# Mutating a minibinder against ribonuclease VapC

The target is the bacterial ribonuclease VapC: MPLFDTDVLIDILRGKAGAKEAVLKYSGMENLISVITYGEILFGMREHEDEKTLMFLNAFKTVGVEKETAEIALDIKRRSKGHSLELYDCLIAAIAIKRNIPLITRNKKHYPDKRVRVITPEY

The starting minibinder is: GKEEKEEKRKEIDEAMDKVVELFKKLRKEAKEKGDEEGDLKARNFIFVSFLYYVDALQKLANAN

Co-folded model of the target and the binder:
Amino acid sequence: MPLFDTDVLIDILRGKAGAKEAVLKYSGMENLISVITYGEILFGMREHEDEKTLMFLNAFKTVGVEKETAEIALDIKRRSKGHSLELYDCLIAAIAIKRNIPLITRNKKHYPDKRVRVITPEY
Amino acid sequence: GKEEKEEKRKEIDEAMDKVVELFKKLRKEAKEKGDEEGDLKARNFIFVSFLYYVDALQKLANAN
């Protein structure tokens, strides 16, 4: 059950060449996104594009952020002092760690903590 | 030309509208019966369908 990062979903929505094939290659029986990714896509939608995009998002299982997730995110930030990590990236990484699942992203540099199994699709 | 691309775009959008309506129906039926496997199958159906929909739109935009 892979966790897809926001950048990969944006690439799909924009029709970037090769994104479809890459997503299909790494998709599992059930595909996950964080509620952070869900919210980022919602806030970036144009109103006339809403229904089809929402149905695509509803194909994923959306995973929330709990208190433990936030505590793990803080630990990630502290272990990565040589990096300027954003809260949202730390929360996404924490979800991947807690669930012991791969994170599918092209922003590998945002996820320096080795406990995160990062898969970087090429396209 | 431009009119031909717009008409083909409309056809692709309309096909996807039908897929969306089928997805809504399948999810509603699955939820009413507590059918978790049916819900997952419906979600996988729309997942793949949307990927091909966006791919079709992109290929149309790049066509001469």

Nothing here was tested in a lab: every structure and every effect on binding is a model's prediction.

Step 1. What does N44H do to a backbone hydrogen bond? Asn44, on the binder's second helix, bonds to the backbone of target Met29. Result: the mutant ranks about level with the starting design, which remains the incumbent. His44 rests against Met29 without the bond, and binder Phe47 loses touch with target Ala59. The bond appears dispensable, or else the new packing makes up for it.

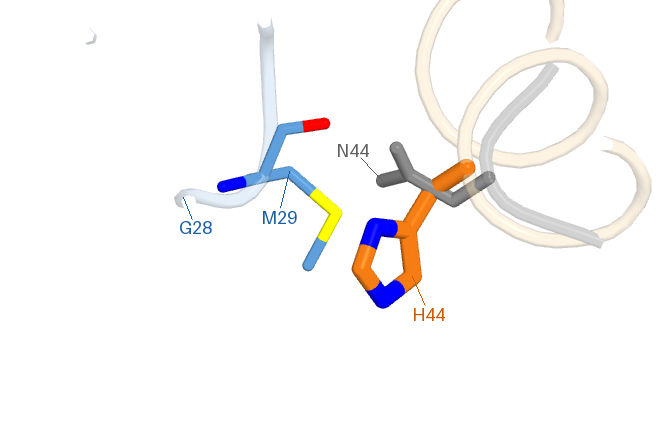
N44H beside target Gly28 and Met29, with the old side chain in gray, the new one in orange and target residues in blue. These views use one predicted model apiece and draw its polar contacts as dashes; the text follows the consensus of the predictions, so the two can differ.

Step 2. How does F50K, a charge in place of a ring, fare? Binder Phe50, also on the second helix, lies against target Leu13, Lys52, Thr53 and Phe56. Result: it ranks far lower and is dropped. The pose shifts, Lys50 ends up by target Met55, Ala59 and the backbone of Asn58, and binder Asp17 loses its salt bridge to target Lys52. A largely greasy site next to another lysine is probably a poor home for a positive charge.

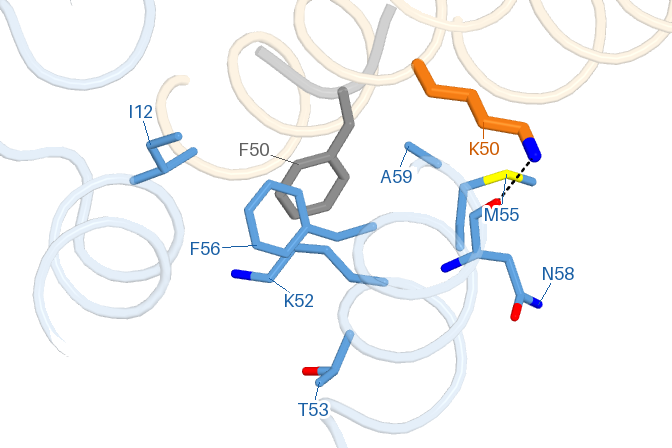
F50K with target Lys52, Thr53, Met55, Phe56, Asn58 and Ala59.

Step 3. What happens when M16W and F23L arrive together on the first helix? Binder Met16 touches target Lys52, while Phe23 meets target Met55 and Asn58. Result: the pair ranks far below the incumbent. Trp16 still reaches Lys52, but Leu23 finds no lasting partner, and the Asp17 salt bridge again disappears. Extra bulk at 16 or shorter reach at 23 could be responsible; the step cannot separate them.

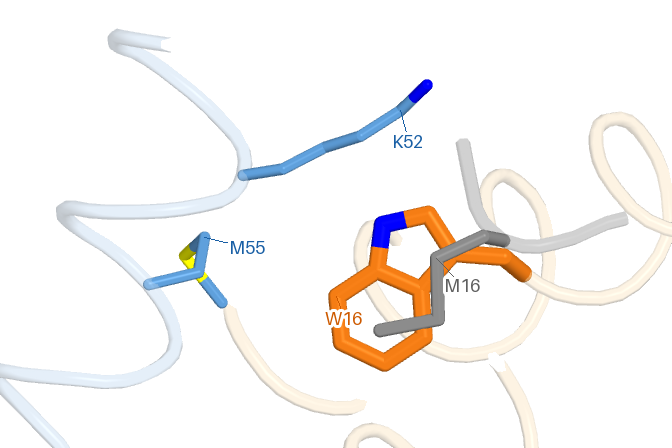
M16W near target Lys52 and Met55.

Step 4. What does a hydroxyl add in F50Y? This returns to the binder ring that sits among target Leu13, Lys52, Thr53 and Phe56. Result: the design ranks higher and becomes the incumbent. Tyr50 keeps all those neighbors and also reaches target Ile12. Unlike lysine, tyrosine preserves the aromatic surface, and its slightly longer, polar tip likely suits a site that mixes greasy and polar groups.

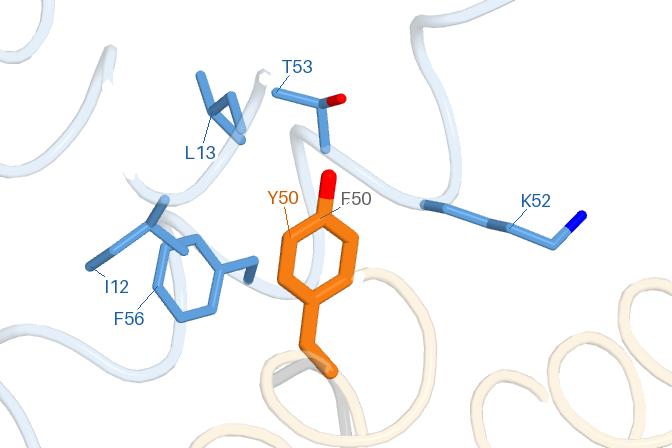
F50Y among target Ile12, Leu13, Lys52, Thr53 and Phe56.

Step 5. How does D17W compare with a salt bridge? Asp17, on the binder's first helix, pairs with target Lys52. Result: tryptophan ranks lower, so Asp17 stays. The new ring leans on target Glu51 and Lys52 but cannot offer a countercharge. Between charged side chains like these, an ion pair seems to be worth more than added surface.

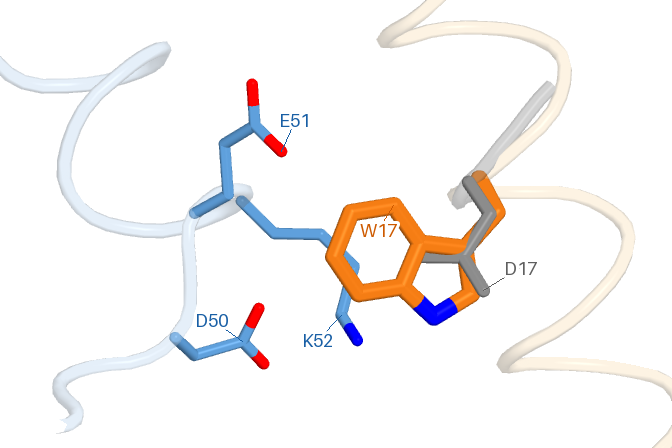
D17W alongside target Asp50, Glu51 and Lys52.

Step 6. What comes of enlarging a ring with Y52W? Binder Tyr52, on the second helix, rests against target Lys20. Result: the mutant falls below the incumbent. Trp52 touches the same lysine and picks up nothing new. The contacts do not explain the drop.

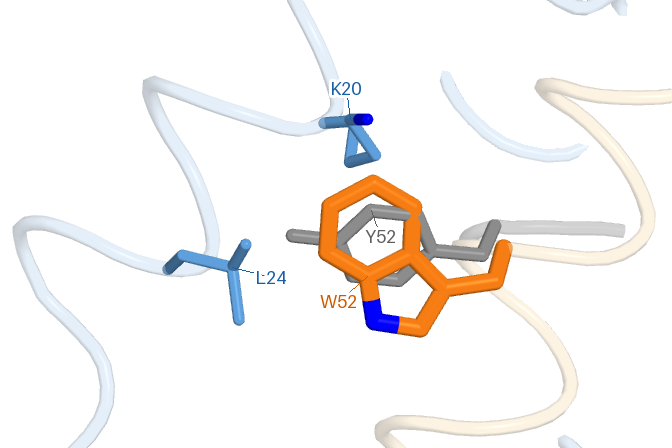
Y52W with target Lys20 and Leu24.

Step 7. And the same swap next door, Y53W? Binder Tyr53 lies along target Lys52. Result: this one also ranks lower. Trp53 keeps that contact, and binder Tyr52 gains one with target Leu24, but binder Val20 parts from target Glu51 and binder Ile46 from target Met55. The larger ring may nudge neighboring side chains out of place.

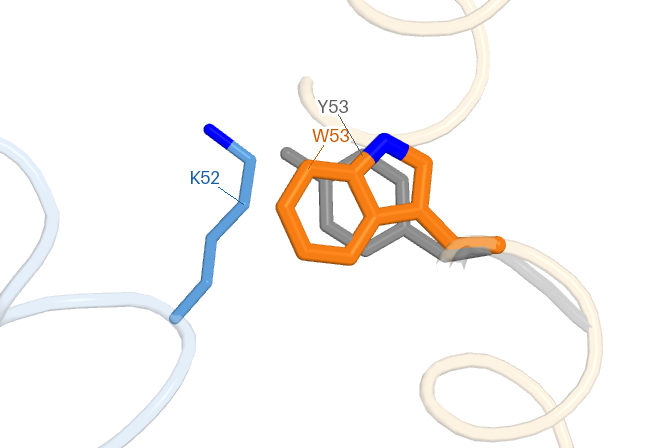
Y53W next to target Lys52.

Step 8. What do F47H and L51V do in combination? Binder Phe47 nestles among target Val23, Ser27, Asn31, Phe56, Ala59 and Phe60. One helical turn along, Leu51 meets target Ile12, Lys20, Val23, Leu24 and Phe56. Result: the design ranks far lower, and the model cannot place it on the target with confidence. A more polar ring and a shorter side chain plausibly undermine the hydrophobic center of the interface, though neither mutation can be blamed individually.

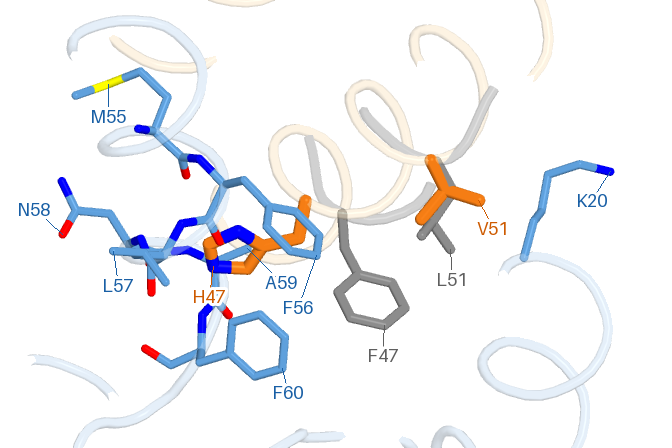
F47H and L51V laid onto the earlier design's pose, with target Lys20, Met55, Phe56, Ala59 and Phe60.

Step 9. How does a hydroxyl fare at another ring, in F47Y? Binder Phe47 occupies the site that includes target Val23, Phe56 and Phe60. Result: the mutant lands far below the incumbent. Tyr47 forms a hydrogen bond with target Ser27 and stays against Asn31, Phe56 and Phe60, but it loses Val23 and Ala59. The site probably has little room for a hydroxyl, so the ring gives up nonpolar contact to accommodate it. The swap that helps at position 50 is costly here.

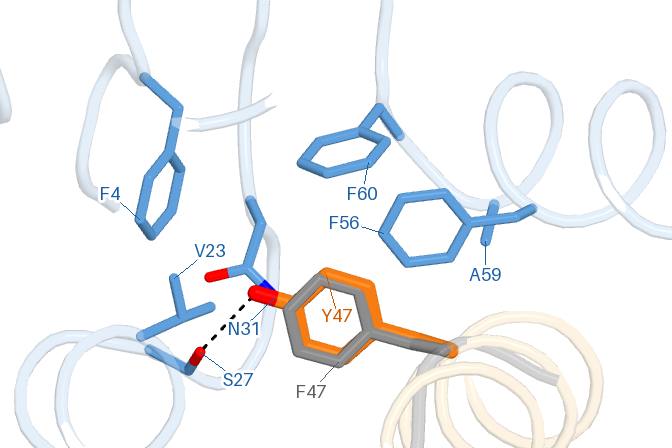
F47Y among target Val23, Ser27, Asn31, Phe56, Ala59 and Phe60.

Step 10. What does a longer acid do in D55E? Binder Asp55, on the second helix, touches target Lys20. Result: the ranking hardly moves, and Asp55 is kept. Glu55 forms a salt bridge with Lys20 but also comes close to the target's Glu21. The attraction and repulsion may roughly cancel.

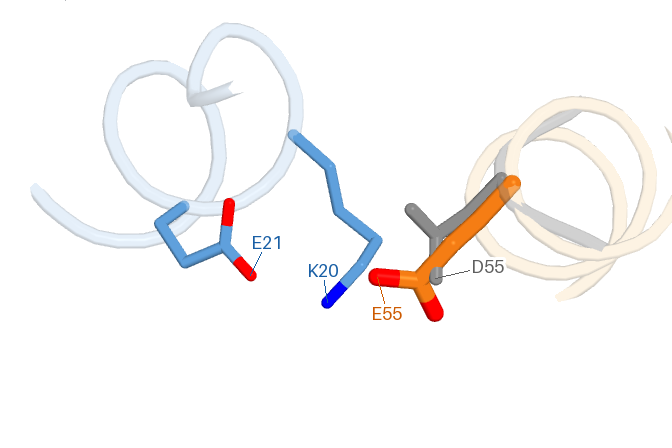
D55E near target Lys20 and Glu21.

Step 11. What follows from pairing L40W with L51P? Binder Leu40, early in the second helix, contacts target Met29 and Glu30, while Leu51 covers the patch around target Ile12, Val23 and Leu24. Result: the pair ranks far lower, with no reliable binding arrangement predicted. Proline is the natural suspect, because it lacks the backbone NH that a helix needs and has less reach than leucine. Trp40 is never tried alone, however, so its share is unknown.

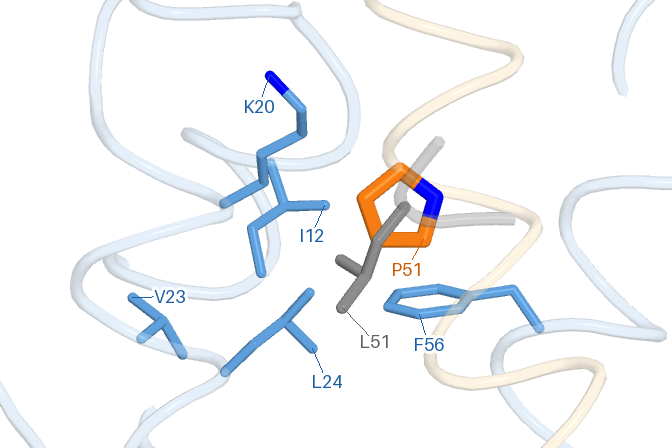
L51P with target Ile12, Lys20, Val23, Leu24 and Phe56.

Step 12. What changes with V54T, which trades a methyl for a hydroxyl? Binder Val54, on the second helix, only grazes target Ile12. Result: the design ranks higher and takes over as incumbent, carrying Tyr50 and Thr54. The threonine forms a hydrogen bond with the backbone of Ile12 and settles against target Leu13. It is about the size of valine, so it likely gains a polar partner without crowding its neighbors.

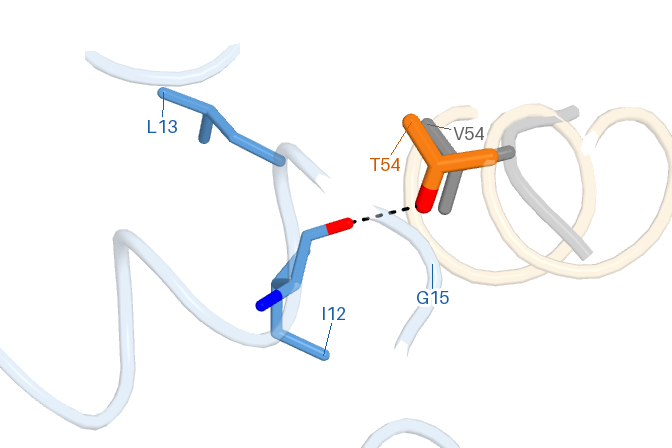
V54T beside target Ile12, Leu13 and Gly15.

Step 13. How do M16Q and I46Y fare, one on each helix? Binder Met16 touches target Lys52, and Ile46 sits against target Met55 and Ala59. Result: together they rank above the incumbent, and both are carried forward. Gln16 stays by Lys52, while Tyr46 bonds to that lysine's backbone and lies against target Met55 and Phe56. Binder Phe23 moves its contact from target Asn58 to Ala59, which binder Phe47 no longer touches. The new hydrogen bond is an appealing explanation, but polar glutamine may also suit a lysine neighbor, and neither mutation is tested alone.

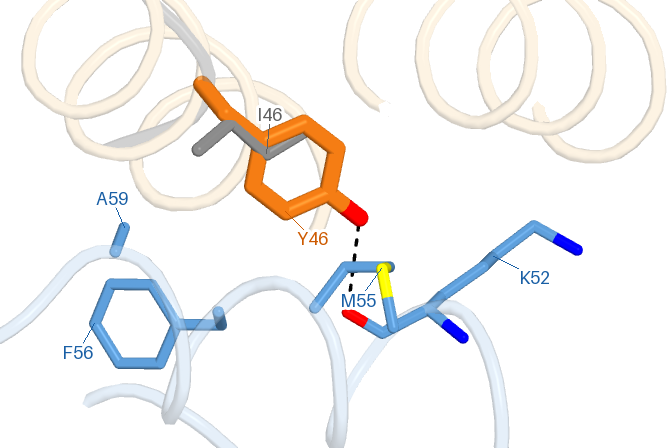
I46Y with target Lys52, Met55, Phe56 and Ala59.

Step 14. Does extra reach matter in V48L? Binder Val48, on the second helix, makes only glancing contact with target Leu24. Result: the mutant ranks about the same, and the incumbent keeps valine. Leu48 does make fuller contact with Leu24, but this spot is probably too peripheral for that to count for much.

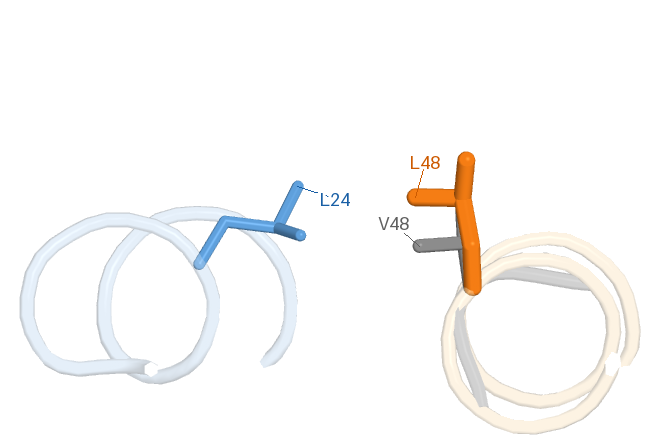
V48L next to target Leu24.

Step 15. What about a flexible, polar side chain, with Y52Q? Binder Tyr52 lies against target Lys20. Result: glutamine ranks lower and is set aside. It scarcely reaches Lys20, binder Thr54 loses touch with target Leu13, and binder Asp55 sits near the like charge of target Glu21. Since tryptophan also ranks lower here, the position seems to favor tyrosine's particular shape and chemistry over rings or polar groups in general.

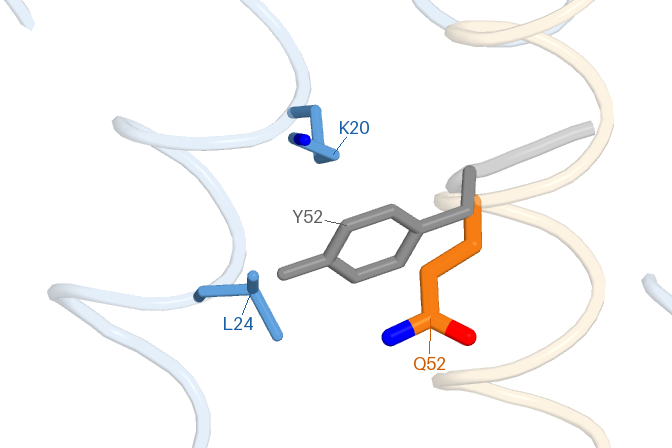
Y52Q with target Lys20 and Leu24.

Step 16. What does reversing a charge do in R43D? Binder Arg43, on the second helix, forms a salt bridge with target Glu30 and touches Ala59. Result: the reversal ranks below the incumbent. Asp43 keeps the Ala59 contact but loses the bridge, and binder Val20 and Lys24 both come away from target Met55. Losing the partner for Glu30 is the likely cost, perhaps compounded by looser packing along the first helix.

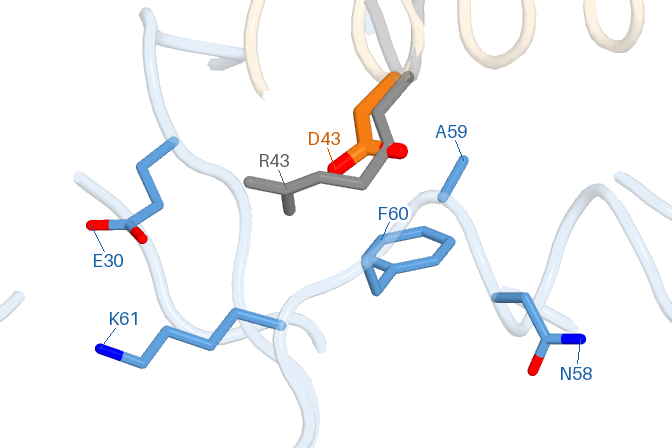
R43D near target Glu30, Asn58, Ala59, Phe60 and Lys61.

Step 17. Does branching matter in L51I? Binder Leu51 contacts target Ile12, Lys20, Val23, Leu24 and Phe56. Result: the two rank about evenly, so leucine stays. Ile51 keeps all of these except Leu24, which binder Tyr52 picks up. A hydrophobic side chain of the same size appears to serve about as well.

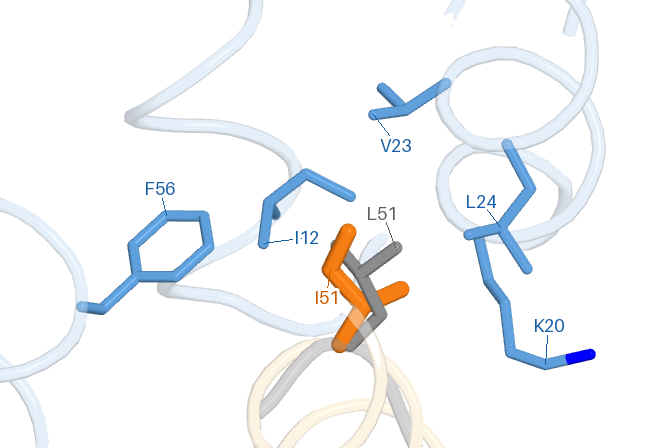
L51I among target Ile12, Lys20, Val23, Leu24 and Phe56.

The best design overall is the incumbent from step 13, carrying M16Q, I46Y, F50Y and V54T. It ranks far higher than the start, and its interface is predicted with confidence.

Its sequence is: GKEEKEEKRKEIDEAQDKVVELFKKLRKEAKEKGDEEGDLKARNFYFVSYLYYTDALQKLANAN

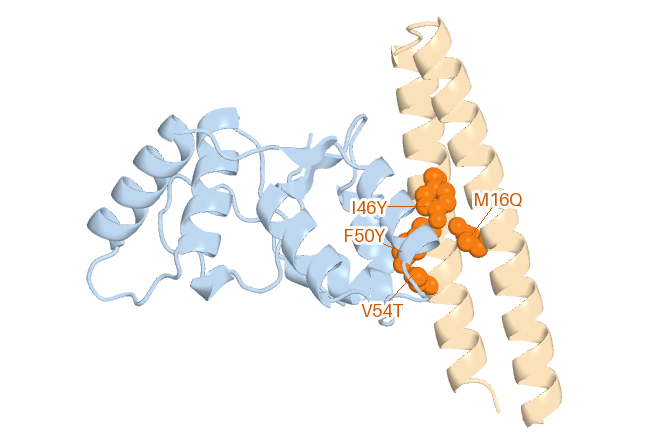
The final complex, with the target in pale blue, the binder in pale orange and the side chains that differ from the start as orange spheres.

So what does VapC want from a binder? The predictions favor a hydrophobic center on the binder's second helix, gathered around target Phe56. That means phenylalanine at 47, leucine or isoleucine at 51, and tyrosine at 50, whose hydroxyl bonds to target Thr53 in the final model.

Around that center, they favor hydroxyls that can reach the target's backbone: Thr54 for target Ile12, and Tyr46 for target Lys52, though Tyr46 is supported only in company with Gln16. Binder Tyr52 and Tyr53 are best left against target Lys20 and Lys52, respectively. Charges should stay complementary, with binder Asp17 facing target Lys52 and binder Arg43 facing target Glu30. Positions 44, 48 and 55 tolerate the substitutions tried, without a predicted gain.

The predictions argue against lysine at 50, tyrosine at 47, tryptophan at 17, 52 or 53, glutamine at 52 and aspartate at 43. They also strongly disfavor the pairs M16W with F23L, F47H with L51V, and L40W with L51P. A new hydrogen bond looks most useful where it leaves the hydrophobic center intact.